# Reading a nanobody interface on a DUF3617 family protein

The starting design is a 114-residue nanobody set against a DUF3617 family protein from an unclassified Halomonas.

Target: MSRLNSLALLALLMPCTLWAQDDFQSGLWRVDMTTFNLPRAEDDAPVSSATDTLCLTPEQAQSPQGVVQALWGQVSCNDVEIGYRDGGAKVSVACGEGDSAMRSVDTLTFDSPTAFISELKTDSHGYTAQTLSEYRWLASDC

Starting design: QVQLVESGGGLVQAEGSLRLSCLVSGDVFIAFEMGWYRQAPGKQREFVARIGFFGSTEYADSVRGRFTISKDNSKKTLYLQMGSLQPEDTAVYYCRLQWPHDYWGQGTQVTVSS

Predicted complex (target, then binder):
């Protein structure tokens, strides 16, 4: 009884629990963005692509809310709605009024502490675009 | 609805400096990429510099080390600080914004005299 319990306690040092302490790694991240006009066929070429870098502070990296703030915190719009889900988030934004309003939905999938993806769909003035963004951690320092 | 208005061009002597500005007007300033392009008489429009939404930058080799692109999201303004200007920098400079499609300004003339 006690010998089996001792071995079970060592096996209960849960690697998964220890690895789930931080949601994301802080520091410098690469962003690879690819934009398509919608509607599109699966093999349509993108209309543009771009790369960028994002600096996540330690505070921002500690939660999905911090990541959303890093991505969307500089956007000042009247209608911002954020839904958090297991392994992801959805950000709905409407900026402007009437015919000039721009409406965006960003669907975030949090794959790991060092990788996540964004699918942004935007409608503006009869134009609909999709931007697929891959975020990958590069380094601890910005 | 989205309009780009360049300013800051003009006549300057070689080795001088200019700062170009591009004001984005419209309901929203969300741009995945903004940049400067230029077109000299009789030449094709060429890339000068670009800046990403999160601030990464890229420059044409001909201007690297002399020009600096930056932006101020609160003012909806893109900048190009141009130093060590040479006569071959003479061109009409265009602001470009990519979101959701390409927007172009009307351009501002930069003339560098020897």
């Amino acid at each position: 009884m006690s010998r089996l319990n001792s071995l079970a306690l060592l096996a209960l040092l849960m690697p998964c629990t220890l690895w789930a302490q931080d949601d994301f790694q802080s520091g410098l991240w690469r962003v690879d963005m690819t934009t398509f006009n919608l509607p599109r066929a699966e093999d349509d070429a993108p209309v543009s692509s771009a790369t960028d870098t994002l600096c996540l502070t330690p505070e921002q990296a500690q939660s999905p809310q911090g990541v959303v703030q890093a991505l969307w915190g500089q956007v000042s719009c009247n209608d911002v709605e954020i839904g958090y889900r297991d392994g992801g988030a959805k950000v709905s934004v409407a900026c402007g009024e009437g015919d000039s309003a721009m409406r965006s939905v960003d669907t975030l999938t949090f794959d790991s502490p060092t990788a996540f993806i964004s699918e942004l769909k935007t409608d503006s003035h009869g134009y609909t675009a999709q931007t697929l963004s891959e975020y990958r951690w590069l380094a601890s320092d910005c | 609805q989205v309009q780009l208005v360049e300013s800051g061009g003009g006549l300057v002597q070689a080795e001088g400096s200019l700062r170009l500005s591009c004001l984005v007007s419209g309901d929203v300033f969300i741009a995945f990429e903004m940049g400067w392009y230029r077109q000299a008489p009789g030449k094709q429009r060429e890339f000068v510099a670009r800046i990403g939404f999160f601030g990464s930058t890229e420059y044409a080799d001909s201007v690297r080390g002399r020009f600096t692109i930056s932006k101020d999201n609160s003012k909806k303004t893109l900048y190009l600080q141009m130093g060590s200007l040479q006569p071959e920098d003479t061109a009409v400079y265009y602001c470009r914004l990519q979101w959701p499609h390409d927007y172009w300004g009307q351009g501002t003339q930069v003339t560098v005299s020897s």

Numbering is sequential along each chain, not an antibody scheme. All structures and binding changes here are computed, and none is measured at the bench.

The nanobody sits on a site formed largely of strands. In CDR1, Phe32 rests on target Met33, Leu120 and Thr131. In CDR2, Phe53, Phe54 and Ser56 hydrogen-bond to target Asp52. In CDR3, Trp99 covers target Met102, Thr122 and Ser124. Each design mutates the baseline, the best nanobody so far.

## Contacts across the three loops

Q: Would p.Phe32Met, p.Gly52Phe, p.Ser56Lys and p.Trp99Met together disrupt binding?

A: Yes, binding is predicted to be severely disrupted, and no reliable pose emerges. Two aromatic contacts and the Ser56 hydroxyl are replaced, while a ring arrives beside target Asp52. No single mutation can be blamed.

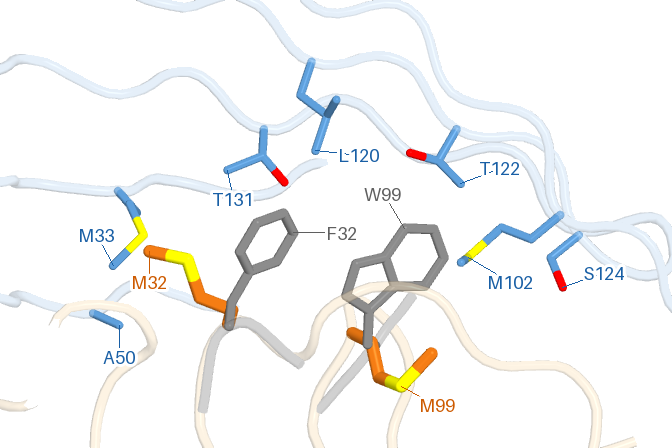
p.Phe32Met and p.Trp99Met overlaid on the earlier pose near target Met33 and Met102, with old side chains gray, new ones orange and target residues blue. Each close-up shows one of several predicted models, with close polar atoms joined by dashes; only those that persist from model to model count as bonds in the text.

Q: What is your best estimate of how p.Phe32Tyr, p.Glu33Asp, p.Gly52Asp and p.Phe54Tyr affect binding?

A: They weaken it greatly, by this estimate, again leaving no trustworthy pose. The new aspartate at position 52 might be repelled by target Asp52, which the glycine only brushes, but the other mutations may contribute.

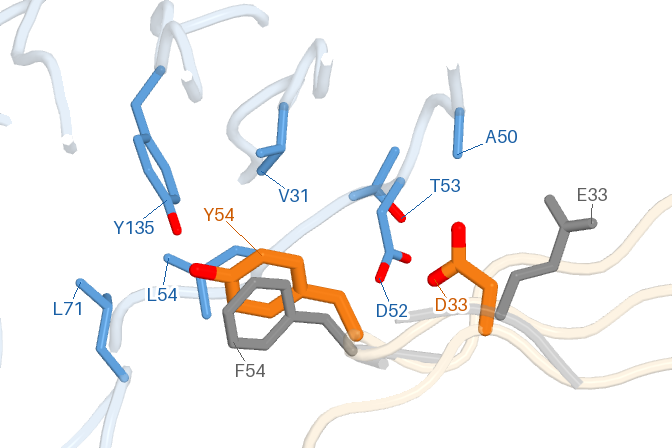
p.Phe54Tyr and p.Glu33Asp overlaid on the earlier pose near target Ala50, Leu54 and Tyr135.

Q: Do p.Phe53Arg, p.Ser56Gly, p.Trp99Asp and p.Pro100Ile weaken or strengthen the grip?

A: They strengthen the predicted grip, and all four enter the baseline. Arg53 adds a hydrogen bond to the backbone of target Leu71, while Gly56 keeps its backbone bond to target Asp52. Asp99 gives up the tryptophan's packing, but Ile100 now reaches target Thr122. The credit cannot be divided.

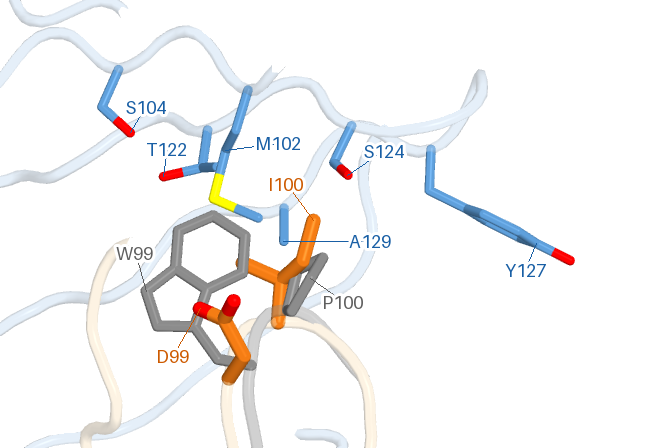
p.Pro100Ile and p.Trp99Asp near target Met102, Thr122 and Ala129.

Q: Is the p.Ile30Val, p.Phe32Tyr, p.Glu33Arg, p.Gly55Pro variant expected to keep, gain or lose binding?

A: It is expected to lose heavily, and cannot be placed with confidence. The mutations shorten the side chain against target Trp72, add a hydroxyl near target Leu120, reverse a charge and stiffen CDR2. Any could be responsible.

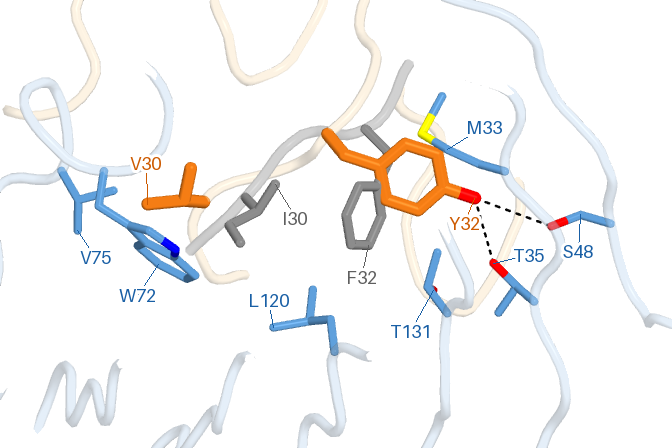
p.Phe32Tyr and p.Ile30Val near target Trp72, Leu120 and Thr131.

Q: Does p.Asp27Ile make the binder stickier?

A: No, it is modelled as about equally sticky, so Asp27 stays. Both side chains merely graze target Ser100. The pose shifts, with Ile30 gaining target Val75 and Phe29 losing target Trp72, Cys77 and Val93.

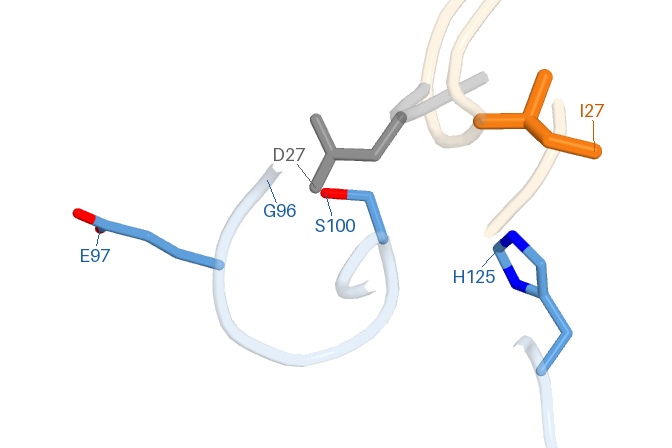
p.Asp27Ile near target Gly96 and Ser100.

## CDR2 and the strand around target Asp52

Q: How do p.Ile30Leu, p.Gly52Thr, p.Gly56Lys and p.Asp99Gly affect the bound state?

A: The computed bound state is about as stable, and the baseline stands. Thr52 gains a hydrogen bond to target Asp52, but Lys56 loses the glycine's backbone bond. Leu30 loosens against target Trp72, and Gly99 makes no lasting contact. Gains and losses may cancel.

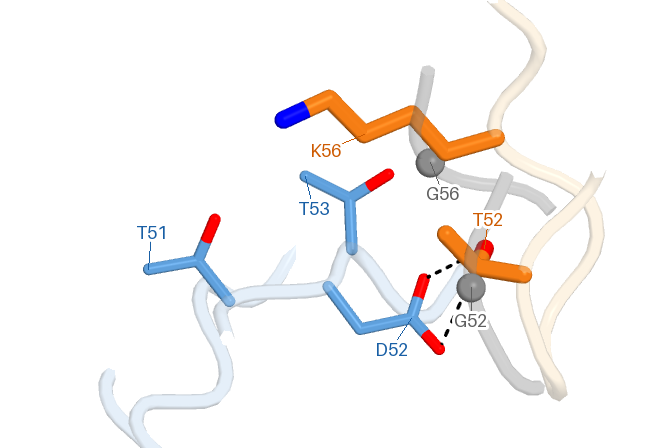
p.Gly56Lys and p.Gly52Thr beside target Thr51, Asp52 and Thr53.

Q: Would p.Phe54Asn disrupt binding?

A: Yes, predicted binding is badly disrupted. Asparagine adds a hydrogen bond to target Asp52 but abandons target Val31, Leu71 and Tyr135. A small polar group apparently cannot replace a ring in this hydrophobic pocket.

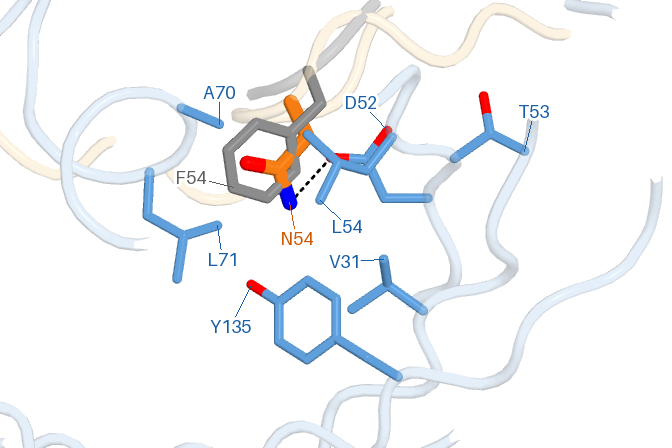
p.Phe54Asn among target Val31, Asp52, Leu71 and Tyr135.

Q: Would you estimate that p.Gly56Pro strengthens, weakens or preserves binding?

A: It weakens binding sharply, by this estimate. The backbone bond to target Asp52 disappears, as does Phe54's packing on that residue. The Lys56 design loses the same bond without an overall penalty, so proline's rigidity probably adds to the damage.

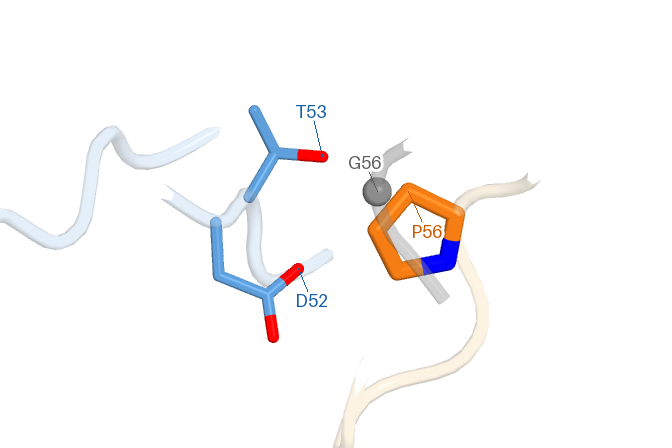
p.Gly56Pro beside target Asp52 and Thr53.

Q: Do p.Phe32Leu, p.Arg53Leu, p.Phe54Tyr and p.Ile100Pro loosen or tighten the grip?

A: They loosen the predicted grip and are not kept. Tyr54 gains a hydrogen bond to target Tyr135, and Pro100 retains the isoleucine's contacts. However, Leu32 touches the target only lightly, and Leu53 cannot donate the arginine's bond to target Leu71, which may explain the decline.

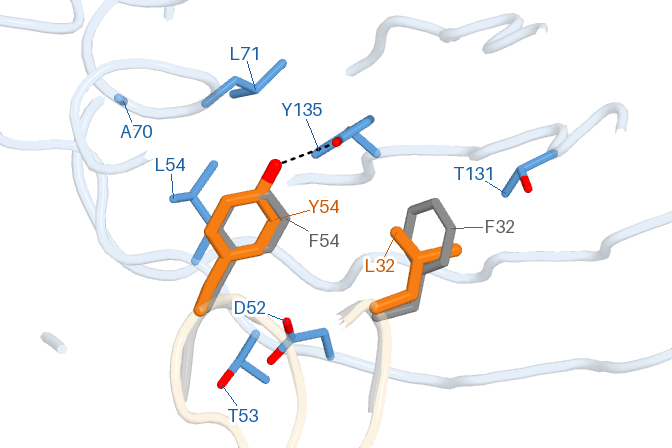
p.Phe54Tyr and p.Phe32Leu near target Leu71, Thr131 and Tyr135.

Q: Should the p.Phe29Leu, p.Phe32Tyr, p.Gly52Asn, p.Phe54Tyr variant keep, gain or lose binding?

A: It is predicted to lose a great deal. Leu29 drops the phenylalanine's contacts with target Trp72, Cys77 and Val93, and Tyr32 leaves target Thr131. Asn52 and Tyr54 form new hydrogen bonds, but the pose shifts and positions 53, 54 and 56 lose their backbone bonds to target Asp52.

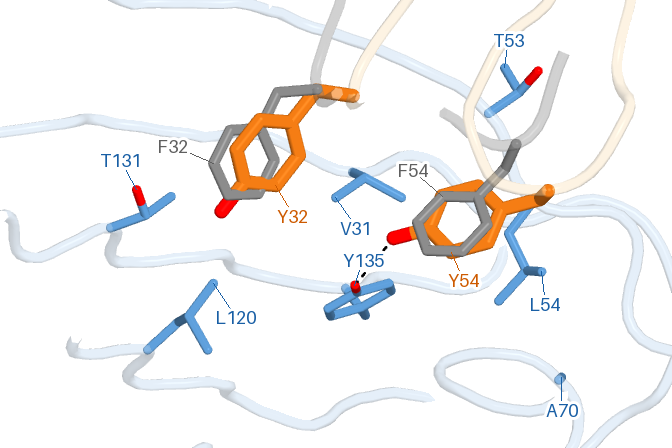
p.Phe54Tyr and p.Phe32Tyr near target Leu54, Leu120 and Tyr135.

## CDR3 and the neighbouring strands

Q: Does p.Gln98Leu make the nanobody stickier?

A: Yes, it is modelled as stickier, and Leu98 joins the baseline. Glutamine hydrogen-bonds to target Ser48, whereas leucine packs against it. An exposed hydrogen bond competes with water, so nonpolar cover may be worth more here.

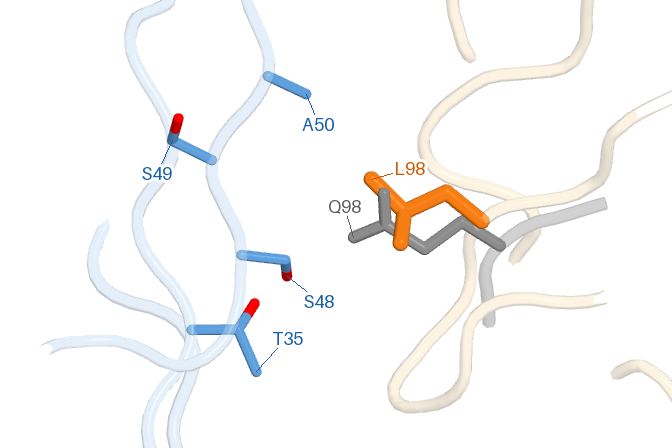
p.Gln98Leu near target Thr35 and Ser48.

Q: How would you characterise the impact of p.His101Gly on the bound state?

A: The computed bound state is destabilised, so His101 stays. Its ring rests on target Tyr127, while glycine finds no stable partner, and Ile100 slips off target Ala129. In this version of the loop, the ring seems to provide support.

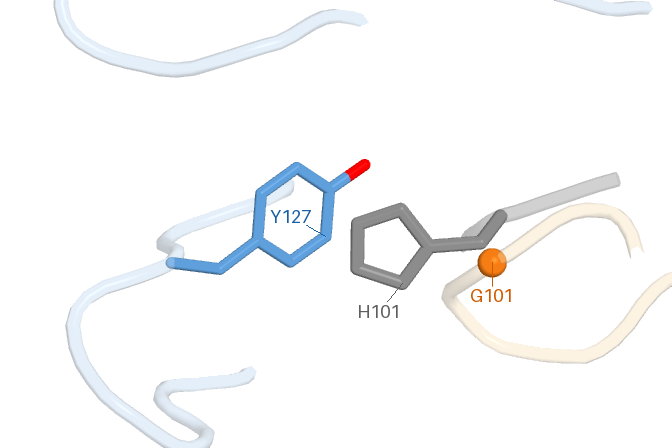
p.His101Gly beside target Tyr127.

## The hydrophobic patches and their surroundings

Q: Would p.Phe29Ile disrupt binding?

A: Yes, the predicted disruption is severe. Phe29 nestles among target Trp72, Cys77, Val93, Cys95, Met102 and Ser104, but Ile29 holds none of them. The pose shifts, and Ile30 and Phe32 lose their packing too. As the Leu29 design also hints, hydrophobicity seems insufficient without the ring's reach.

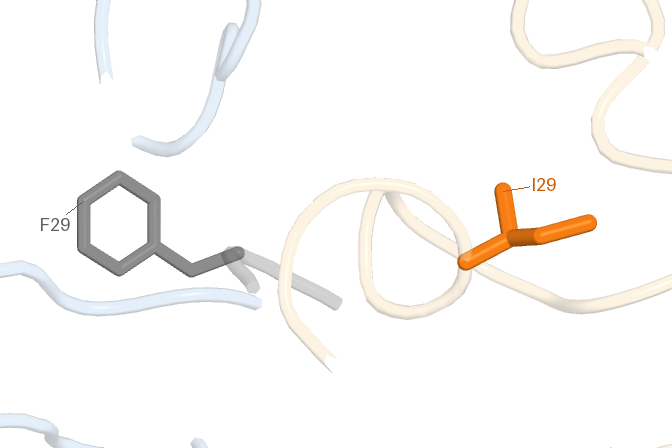
p.Phe29Ile with the old binder overlaid on the new pose and no target residue close enough to draw.

Q: By your estimate, do p.Phe32Leu, p.Phe54Tyr, p.Ile100Pro and p.His101Gly strengthen, weaken or preserve binding?

A: They strengthen it, by this estimate, and become the baseline. Tyr54 keeps the pocket contacts and hydrogen-bonds to target Tyr135. Leu32 and Pro100 pack less widely, but Gly101 now bonds through its backbone to target Tyr127, and Glu33 bonds to target Ser48.

Each mutation also appears in a poorer design, so context matters. Unlike the Leu53 design, this one has Arg53, Leu98 and Gly101. Pro100 may position the glycine, though nothing isolates that effect.

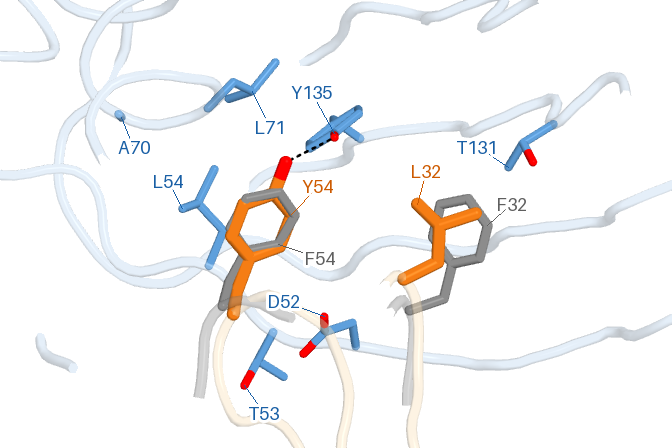
p.Phe54Tyr and p.Phe32Leu near target Leu54, Thr131 and Tyr135.

Q: Does p.Gly55Asp weaken or strengthen the grip?

A: It greatly weakens the predicted grip and is discarded. Both residues only skim target Asp52, so direct contacts explain little. Glu58 loses its bond to the backbone of target Thr51, and CDR1 repacks. Charge repulsion or lost glycine flexibility may be the cause.

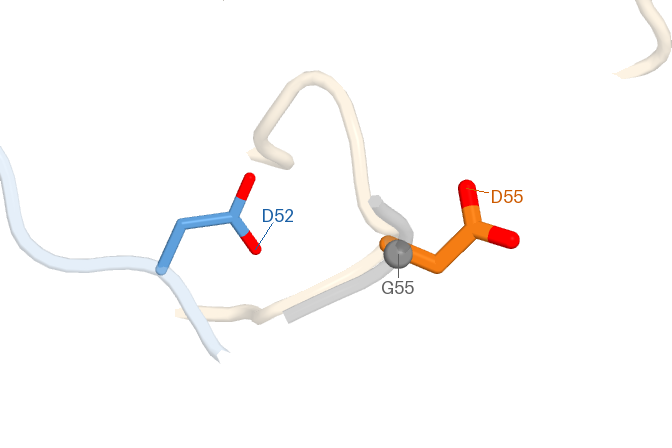
p.Gly55Asp beside target Asp52.

## What this target wants

The best design carries p.Phe32Leu, p.Phe53Arg, p.Phe54Tyr, p.Ser56Gly, p.Gln98Leu, p.Trp99Asp and p.His101Gly, with position 100 back to proline. Its interface is confidently modelled, and it is predicted to bind far better than the start.

Final design: QVQLVESGGGLVQAEGSLRLSCLVSGDVFIALEMGWYRQAPGKQREFVARIGRYGGTEYADSVRGRFTISKDNSKKTLYLQMGSLQPEDTAVYYCRLLDPGDYWGQGTQVTVSS

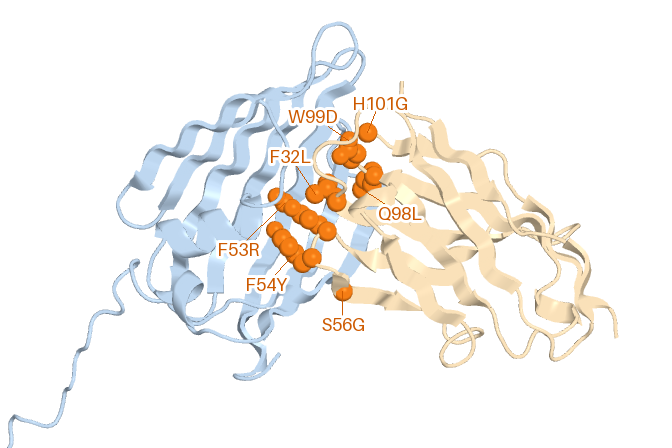
The final complex, with the target pale blue, the binder pale orange and side chains differing from the start as orange spheres.

The predictions favor two aromatic anchors on the binder: Phe29 against target Cys77, Cys95 and Met102, and tyrosine or phenylalanine at position 54 against target Val31, Leu54, Leu71 and Tyr135. They favor a CDR2 whose backbone bonds to target Asp52, with glycines at 55 and 56 and Arg53 reaching target Leu71. CDR3 does best with nonpolar Leu98 and a contact to target Tyr127, from either the His101 ring or, in a suitable context, the Gly101 backbone.

They disfavor shrinking either anchor, aspartate at 55 and proline at 56. Tyr32 also warrants caution, since it appears only in much poorer designs, though never alone.